# A minibinder against a cullin neddylation domain

The binder covers a mostly helical surface of its target, a cullin neddylation domain-containing protein from Opisthokonta. Loops and a short stretch of strand complete this surface, which mixes hydrophobic and charged side chains.

Target sequence, possibly one domain of the protein: MAESSDVLKAVDEDRKYVIQATIVRIMKARKTMKNQALSKRSFQQISQRFAPKIPDIKKAIETLLEKEYIERVDGSKDTFAYVA

Starting binder, 94 residues: SRAGRRFYKDLYRQLDKYEKYLIKAFKRVARRKRLSRREAREFIRKYRDVRNAAGKLSRMDNVPLTDDEYEQRAQAFIDSLEELQRVILEVARR

Backbone model:
């Protein structure tokens, strides 16, 4: 039904922000992490709230990089650092 | 830290927009479905929780919060929004 679709879209928007906040929290605590480790830790923590999709986690990491809340370290394609 | 504060301000703005979107979605649901008294009371309680958490995060004191304090307030705002979302979704799905 149309009303269920509208609410599900709202749910999708909320999940984006939950994922971003989780990633930042992990990076703040860990300072640096490899991509795979960050994705795995994020998946584990988000799973306490809902079943995350790995592509959504990857997308959130890219958004945080673009906004410079985290950054790539040493020119490596796979290591991130928290921007203090 | 400066970067941490910038992130939490950005997050607050996005969560505030999400709250407004969620309320708009609920109004559409409520127009199409009859709410019980219990459902209406639960919505009001969760909405109050959202407003309280939003206020605690949005206040930028002259004394800066620690990153941990920002995180705690942000988490409370997210938690309250998820509870409001759950209430709305239960009505939408029935």
């Amino acid at each position: 039904m149309a009303e269920s679709s509208d609410v599900l879209k709202a749910v999708d928007e909320d999940r984006k922000y939950v994922i971003q906040a989780t990633i930042v929290r992990i990076m703040k605590a860990r300072k640096t992490m490899k991509n795979q480790a960050l994705s795995k830790r994020s998946f584990q923590q988000i799973s306490q709230r809902f079943a995350p999709k790995i592509p959504d986690i990857k997308k959130a990491i890219e958004t945080l990089l673009e906004k410079e809340y985290i950054e790539r370290v040493d020119g490596s394609k796979d290591t991130f650092a928290y921007v203090a | 830290s400066r970067a941490g504060r910038r992130f939490y301000k950005d997050l607050y703005r996005q969560l505030d927009k999400y709250e407004k979107y969620l309320i708009k979605a609920f109004k559409r649901v409520a127009r199409r479905k009859r709410l019980s008294r219990r459902e209406a009371r639960e919505f009001i309680r969760k909405y109050r929780d959202v407003r309280n958490a939003a206020g605690k995060l949005s206040r930028m004191d002259n004394v800066p919060l620690t990153d941990d304090e920002y995180e705690q307030r942000a988490q409370a705002f997210i938690d309250s929004l998820e509870e409001l979302q759950r209430v709305i979704l239960e009505v939408a799905r029935r």

All structures and outcomes here are computed from models of the interface, and none is measured. Each candidate changes the binder and is compared with the template, the best design so far.

## Phenylalanine 7 to methionine

Changing phenylalanine 7 to methionine, in the binder's first helix, reduces predicted binding. A flexible chain replaces a rigid ring, but neither design docks reliably, so contacts cannot explain the result. The starting design remains the template.

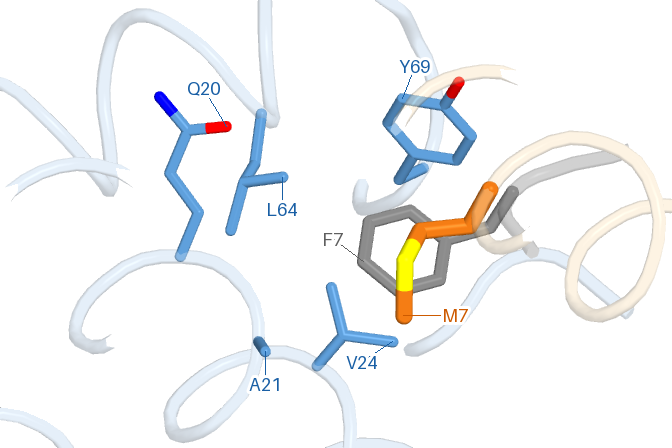
Phenylalanine 7 to methionine near target Val24, Leu64 and Tyr69, with the old side chain gray, the new one orange and target residues blue. Dashes in these pictures mark polar contacts in a single prediction; the discussion ignores those that don't recur across predictions.

## Glutamine 14 to isoleucine

With glutamine 14 changed to isoleucine, predicted affinity falls. This removes a polar amide from the first helix, but the placement is again too uncertain to interpret. Glutamine stays.

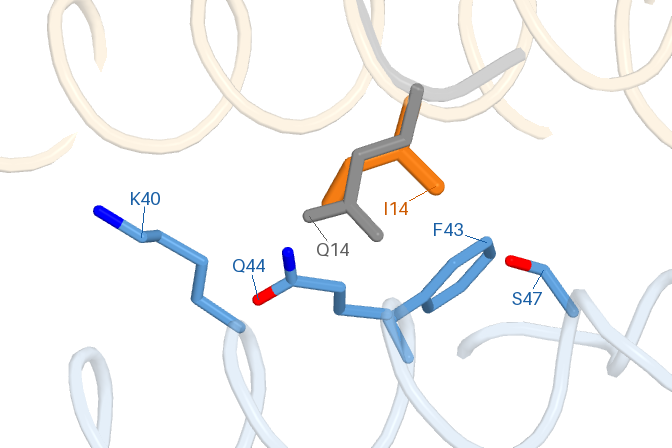
Glutamine 14 to isoleucine, with the old binder laid onto the new pose, near target Lys40, Phe43 and Gln44.

## Phenylalanine 7 to leucine, leucine 15 to alanine, glutamate 82 to lysine

Leucine at 7, alanine at 15 and lysine at 82 together come out behind in the prediction. The first helix loses hydrophobic bulk and a charge reverses in the third. No dependable interface is available to explain the loss, and all three are dropped.

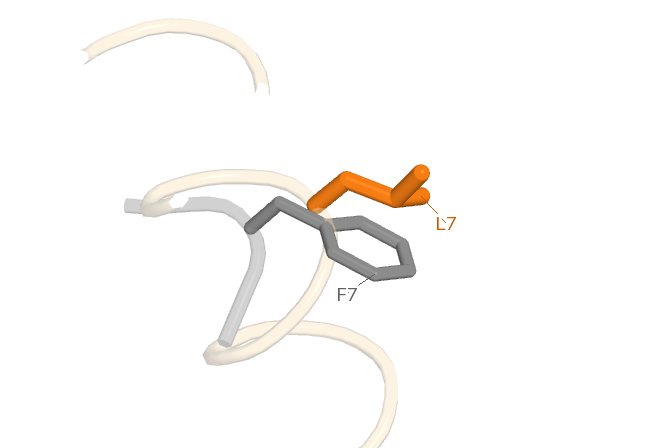
Phenylalanine 7 to leucine, with the old binder laid onto the new pose and no target residue close enough to draw.

## Valine 29 to threonine

Changing valine 29 to threonine is predicted to stabilize the complex, and the binder now takes a definite position. Threonine keeps valine's branched shape and adds a hydroxyl to the first helix. It only grazes target Glu3, which hardly accounts for the gain. This candidate becomes the template.

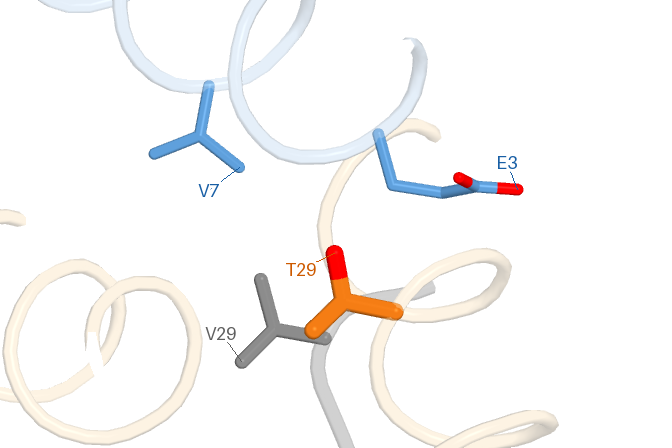
Valine 29 to threonine beside target Glu3 and Val7.

## Phenylalanine 7 to valine

The modelled interaction gets much weaker when phenylalanine 7 becomes valine. In the template, the ring rests against target Val24, Leu64 and Tyr69, whereas the candidate has no reliable placement. Valine is probably too short to span this hydrophobic patch. Phenylalanine stays.

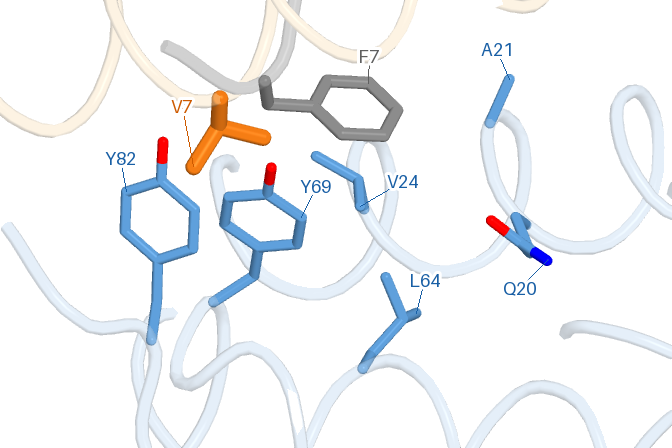
Phenylalanine 7 to valine among target Val24, Leu64, Tyr69 and their neighbours.

## Aspartate 10 to methionine

Changing aspartate 10 to methionine, in the first helix, is predicted to destabilize the complex greatly. The aspartate forms a salt bridge with target Lys67 and lies against target Tyr69, to which it hydrogen-bonds. With methionine, docking becomes uncertain, perhaps because a longer, nonpolar chain suits these polar groups poorly. The change is discarded.

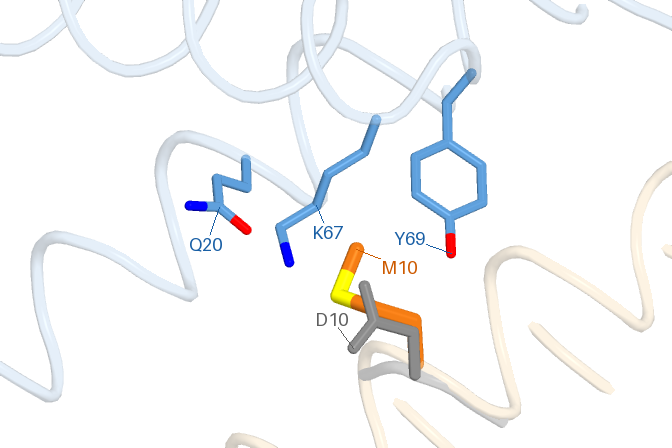
Aspartate 10 to methionine beside target Gln20, Lys67 and Tyr69.

## Glycine 4 to valine, glutamine 14 to arginine, tyrosine 18 to lysine

With valine at 4, arginine at 14 and lysine at 18, predicted affinity falls sharply. In the template's first helix, Gly4 brushes target Tyr82 and Gln14 leans on target Tyr17. Binder Tyr18 covers target Ala10, Glu13, Asp14 and Tyr17 and hydrogen-bonds to the Ala10 backbone. Added bulk or positive charge could explain why the candidate fails to settle, but the effects cannot be separated. The template stands.

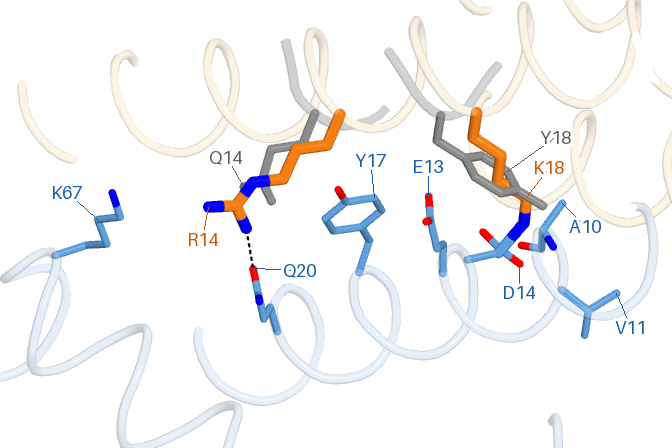
Tyrosine 18 to lysine and glutamine 14 to arginine near target Ala10, Glu13, Asp14 and Tyr17.

## Glutamine 14 to phenylalanine, arginine 28 to methionine, threonine 29 to aspartate

Phenylalanine at 14, methionine at 28 and aspartate at 29 come out far behind in the prediction, with no clear binding position. Methionine cannot keep binder Arg28's salt bridge to target Asp6, aspartate brings negative charge toward target Glu3, and phenylalanine adds bulk by target Tyr17. Any of these may contribute, and none is kept.

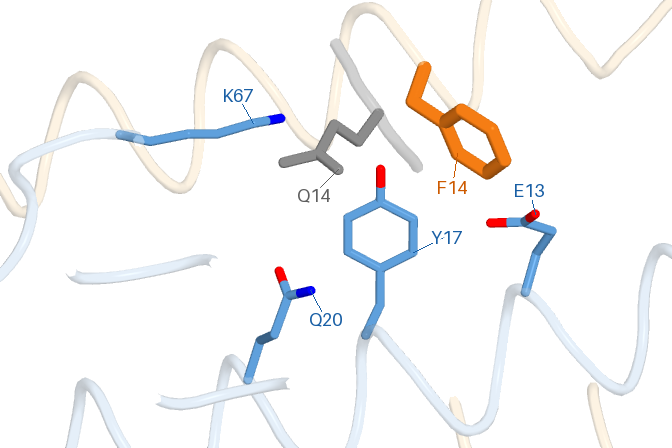
Glutamine 14 to phenylalanine near target Glu13, Tyr17 and Gln20.

## Glutamate 71 to serine

Predicted binding is greatly reduced by changing glutamate 71 to serine. From the third helix, the glutamate lies along target Arg25 and pairs with its charge. Serine has neither the reach nor the charge, which likely explains why the docking becomes unreliable. Glutamate is retained.

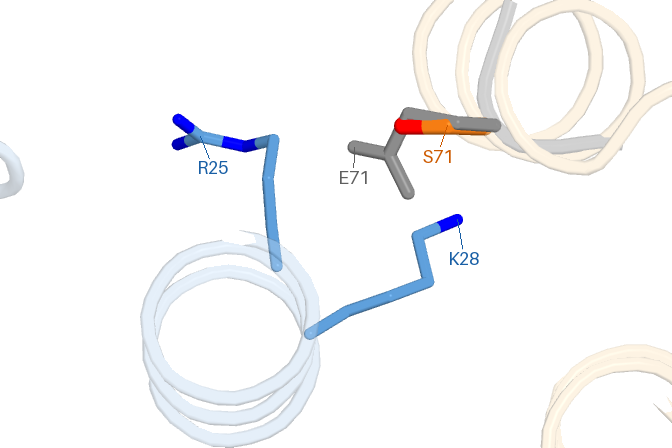
Glutamate 71 to serine beside target Arg25 and Lys28.

## Tyrosine 18 to valine

When tyrosine 18 becomes valine, predicted affinity rises sharply. Valine keeps the contacts with target Glu13, Asp14 and Tyr17 but gives up those with target Ala10, including the backbone hydrogen bond. Binder Leu22 now meets Ala10 instead, and an unfavorable approach between binder Glu82 and target Asp14 disappears. The smaller side chain seems to let the helices seat better, outweighing the lost bond. This is the new template.

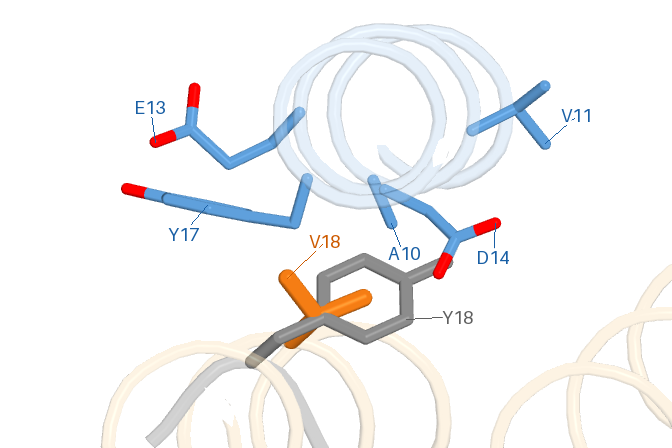
Tyrosine 18 to valine beside target Ala10, Glu13, Asp14 and Tyr17.

## Glutamine 14 to alanine

Changing glutamine 14 to alanine leaves predicted binding essentially unchanged. Alanine still touches target Tyr17 but cannot hydrogen-bond to it. Elsewhere, binder Glu71 gains a salt bridge to target Lys28, while binder Arg6 loses its hydrogen bond to the target Glu68 backbone and binder Asp10 its bridge to target Lys67. The amide appears dispensable, though the template keeps it.

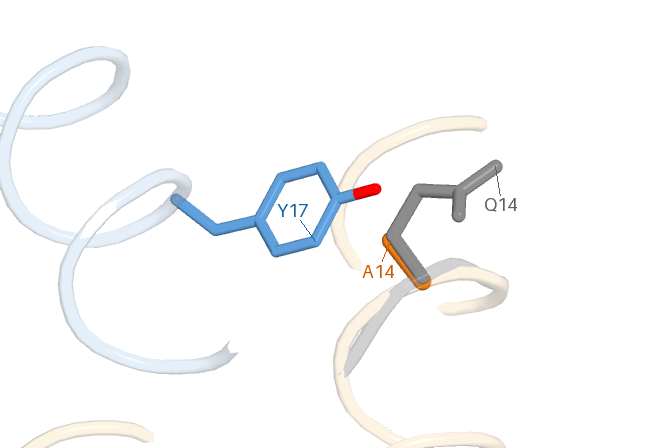
Glutamine 14 to alanine beside target Tyr17.

## Phenylalanine 7 to leucine, glutamine 14 to arginine, arginine 34 to glycine

Leucine at 7, arginine at 14 and glycine at 34 make the modelled interaction far weaker and its geometry uncertain. Leucine may underfill the site that binder Phe7 occupies against target Ala21, Val24, Leu64 and Tyr69, and arginine may crowd target Tyr17. Binder Arg34, in a loop, has no consistent partner on the target. No single change can be blamed, and all are set aside.

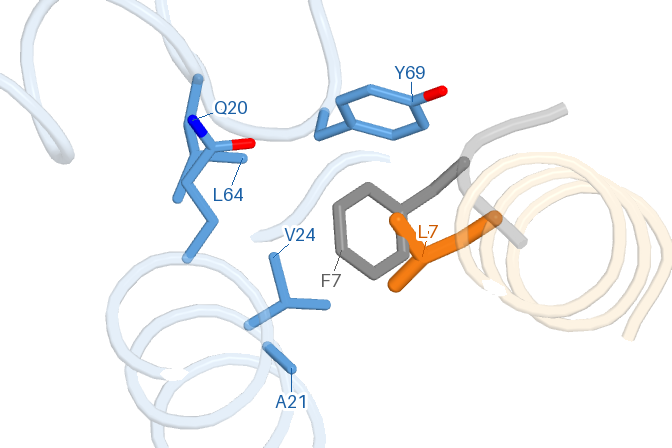
Phenylalanine 7 to leucine among target Ala21, Val24, Leu64 and Tyr69.

## Leucine 22 to isoleucine

Changing leucine 22 to isoleucine is predicted to destabilize the complex. Both side chains touch target Ala10, so the contacts offer no explanation. Isoleucine branches nearer the backbone and may fit less comfortably in the first helix. Leucine stays.

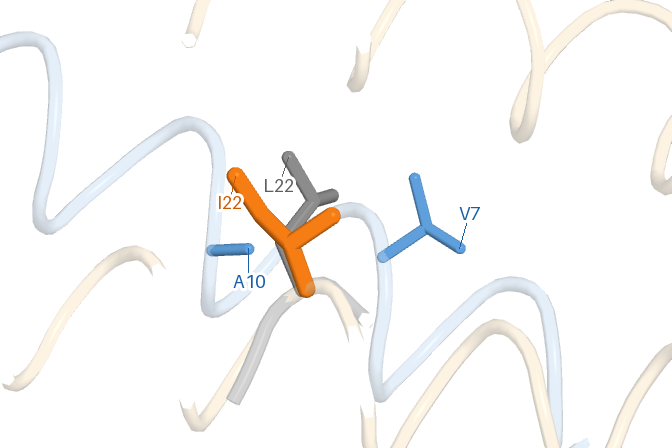
Leucine 22 to isoleucine beside target Val7 and Ala10.

## Threonine 29 to valine, glutamine 75 to glutamate, alanine 92 to leucine

With valine at 29, glutamate at 75 and leucine at 92, predicted binding is improved. Valine rests on target Glu3 as threonine does, suggesting that the hydroxyl is unnecessary here. In the third helix, Gln75 only skims target Arg25 and Arg49, whereas glutamate forms a salt bridge with Arg25. Ala92 scarcely reaches target Ser4, whereas leucine covers both Ser4 and Val7.

Binder Leu22 also gains contact with target Val7 as binder Leu89 loses it, and binder Glu71 adds a bridge to target Lys28. Better charge pairing and hydrophobic coverage are plausible reasons, but the gain belongs to the set. All three changes enter the template.

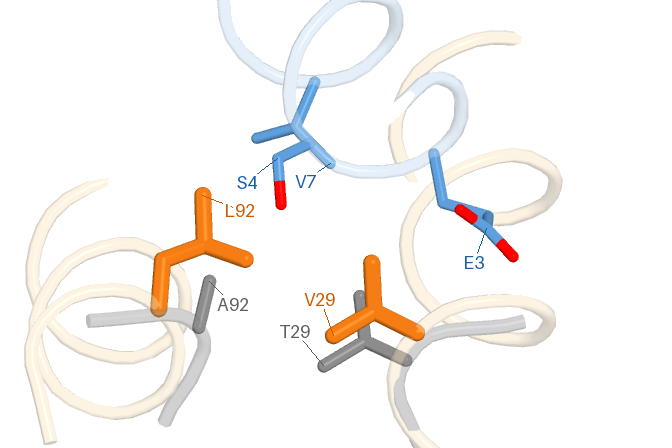
Threonine 29 to valine and alanine 92 to leucine near target Glu3, Ser4 and Val7.

## Aspartate 10 to asparagine

Changing aspartate 10 to asparagine comes out about level in the prediction. The salt bridge to target Lys67 and the hydrogen bond to target Tyr69 give way to a faint contact with Tyr69. Set beside the methionine result on an earlier template, this suggests that compact, polar character matters more than charge here. The template keeps aspartate.

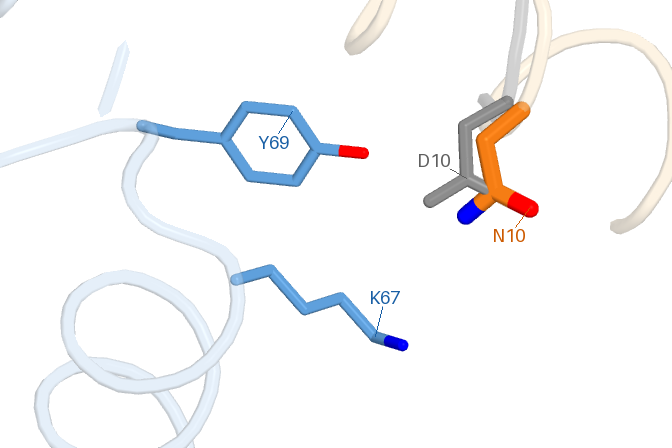
Aspartate 10 to asparagine beside target Lys67 and Tyr69.

## Arginine 6 to tyrosine, phenylalanine 26 to asparagine, aspartate 67 to glutamate

Tyrosine at 6, asparagine at 26 and glutamate at 67 are predicted to destabilize the complex severely. Binder Arg6 hydrogen-bonds to the backbone of target Lys67 and Glu68 and lies against target Tyr69. Binder Asp67, in the third helix, hydrogen-bonds to target Tyr82 and, through its backbone, to target Lys28. Binder Phe26 makes only marginal contact with target Val7. The candidate has no trustworthy placement, possibly because those hydrogen bonds need a precise geometry, and it is discarded.

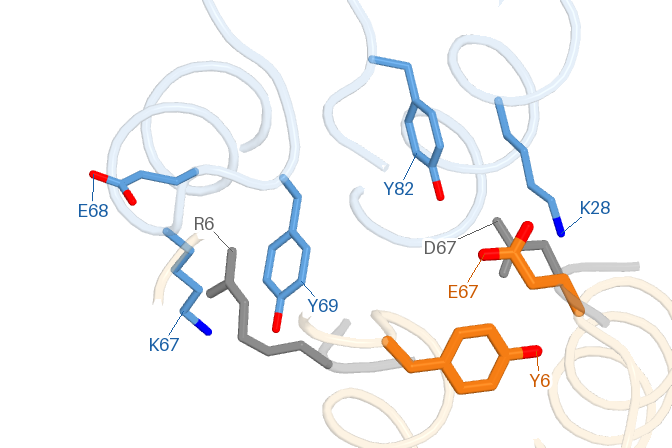
Aspartate 67 to glutamate and arginine 6 to tyrosine near target Lys28, Lys67, Glu68, Tyr69 and Tyr82.

## Arginine 6 to glutamine, phenylalanine 26 to histidine, leucine 89 to glutamate

Predicted affinity falls steeply with glutamine at 6, histidine at 26 and glutamate at 89, and the binder loses its defined position. Glutamine may be too short to reach the target backbone as arginine does. Binder Phe26 and Leu89 sit at the fringe of target Val7, with Leu89 also near target Leu8, so polar replacements might disturb this hydrophobic edge or the binder's own fold. The causes remain entangled, and the template is unchanged.

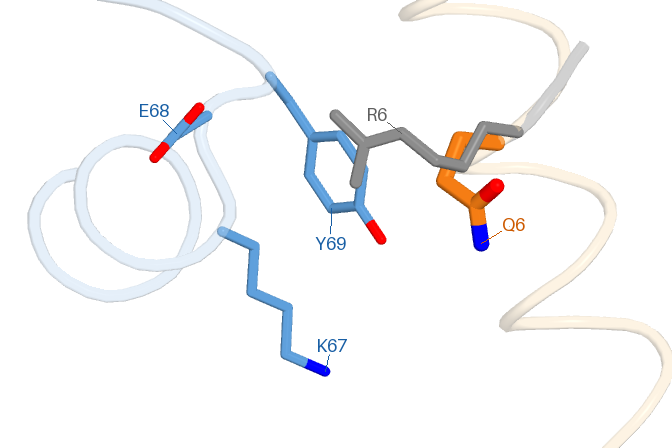
Arginine 6 to glutamine beside target Lys67, Glu68 and Tyr69.

## The resulting design

The best design comes out far ahead of the start in the prediction and has a confidently modelled interface. It carries tyrosine 18 to valine, glutamine 75 to glutamate and alanine 92 to leucine, with position 29 back at its original valine.

Final sequence: SRAGRRFYKDLYRQLDKVEKYLIKAFKRVARRKRLSRREAREFIRKYRDVRNAAGKLSRMDNVPLTDDEYEQRAEAFIDSLEELQRVILEVLRR

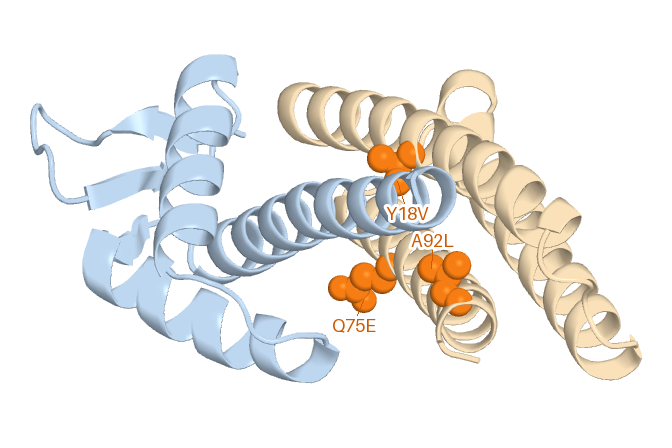
The whole final complex, with the target pale blue, the binder pale orange and side chains that differ from the start as orange spheres.

## What this target wants from a binder

Along the binder's first helix, the predictions favor a large aromatic ring at 7 for the patch around target Val24, Leu64 and Tyr69. They also favor a short polar residue at 10, compact valine at 18 and leucine at 22. Binder Arg28 and Arg32 complement target Asp6 and Glu3, and binder Arg6 reaches the backbone of target Lys67 and Glu68, although none of these arginines is tested alone.

The third helix presents acidic side chains to target Arg25, Lys28 and Arg49. Binder Glu71 has the most direct support, and Asp68, Glu75, Asp79 and Glu82 extend the pattern in the model. Binder Leu22, Ile88 and Leu92 give hydrophobic cover to target Val7.

The predictions argue against replacing the ring at 7 with a smaller side chain, putting a long nonpolar chain at 10, using a bulky tyrosine at 18 or isoleucine at 22, and trimming the glutamate at 71. Position 14 tolerates alanine, but every candidate with a bulkier or branched residue there falls behind, mostly alongside other changes.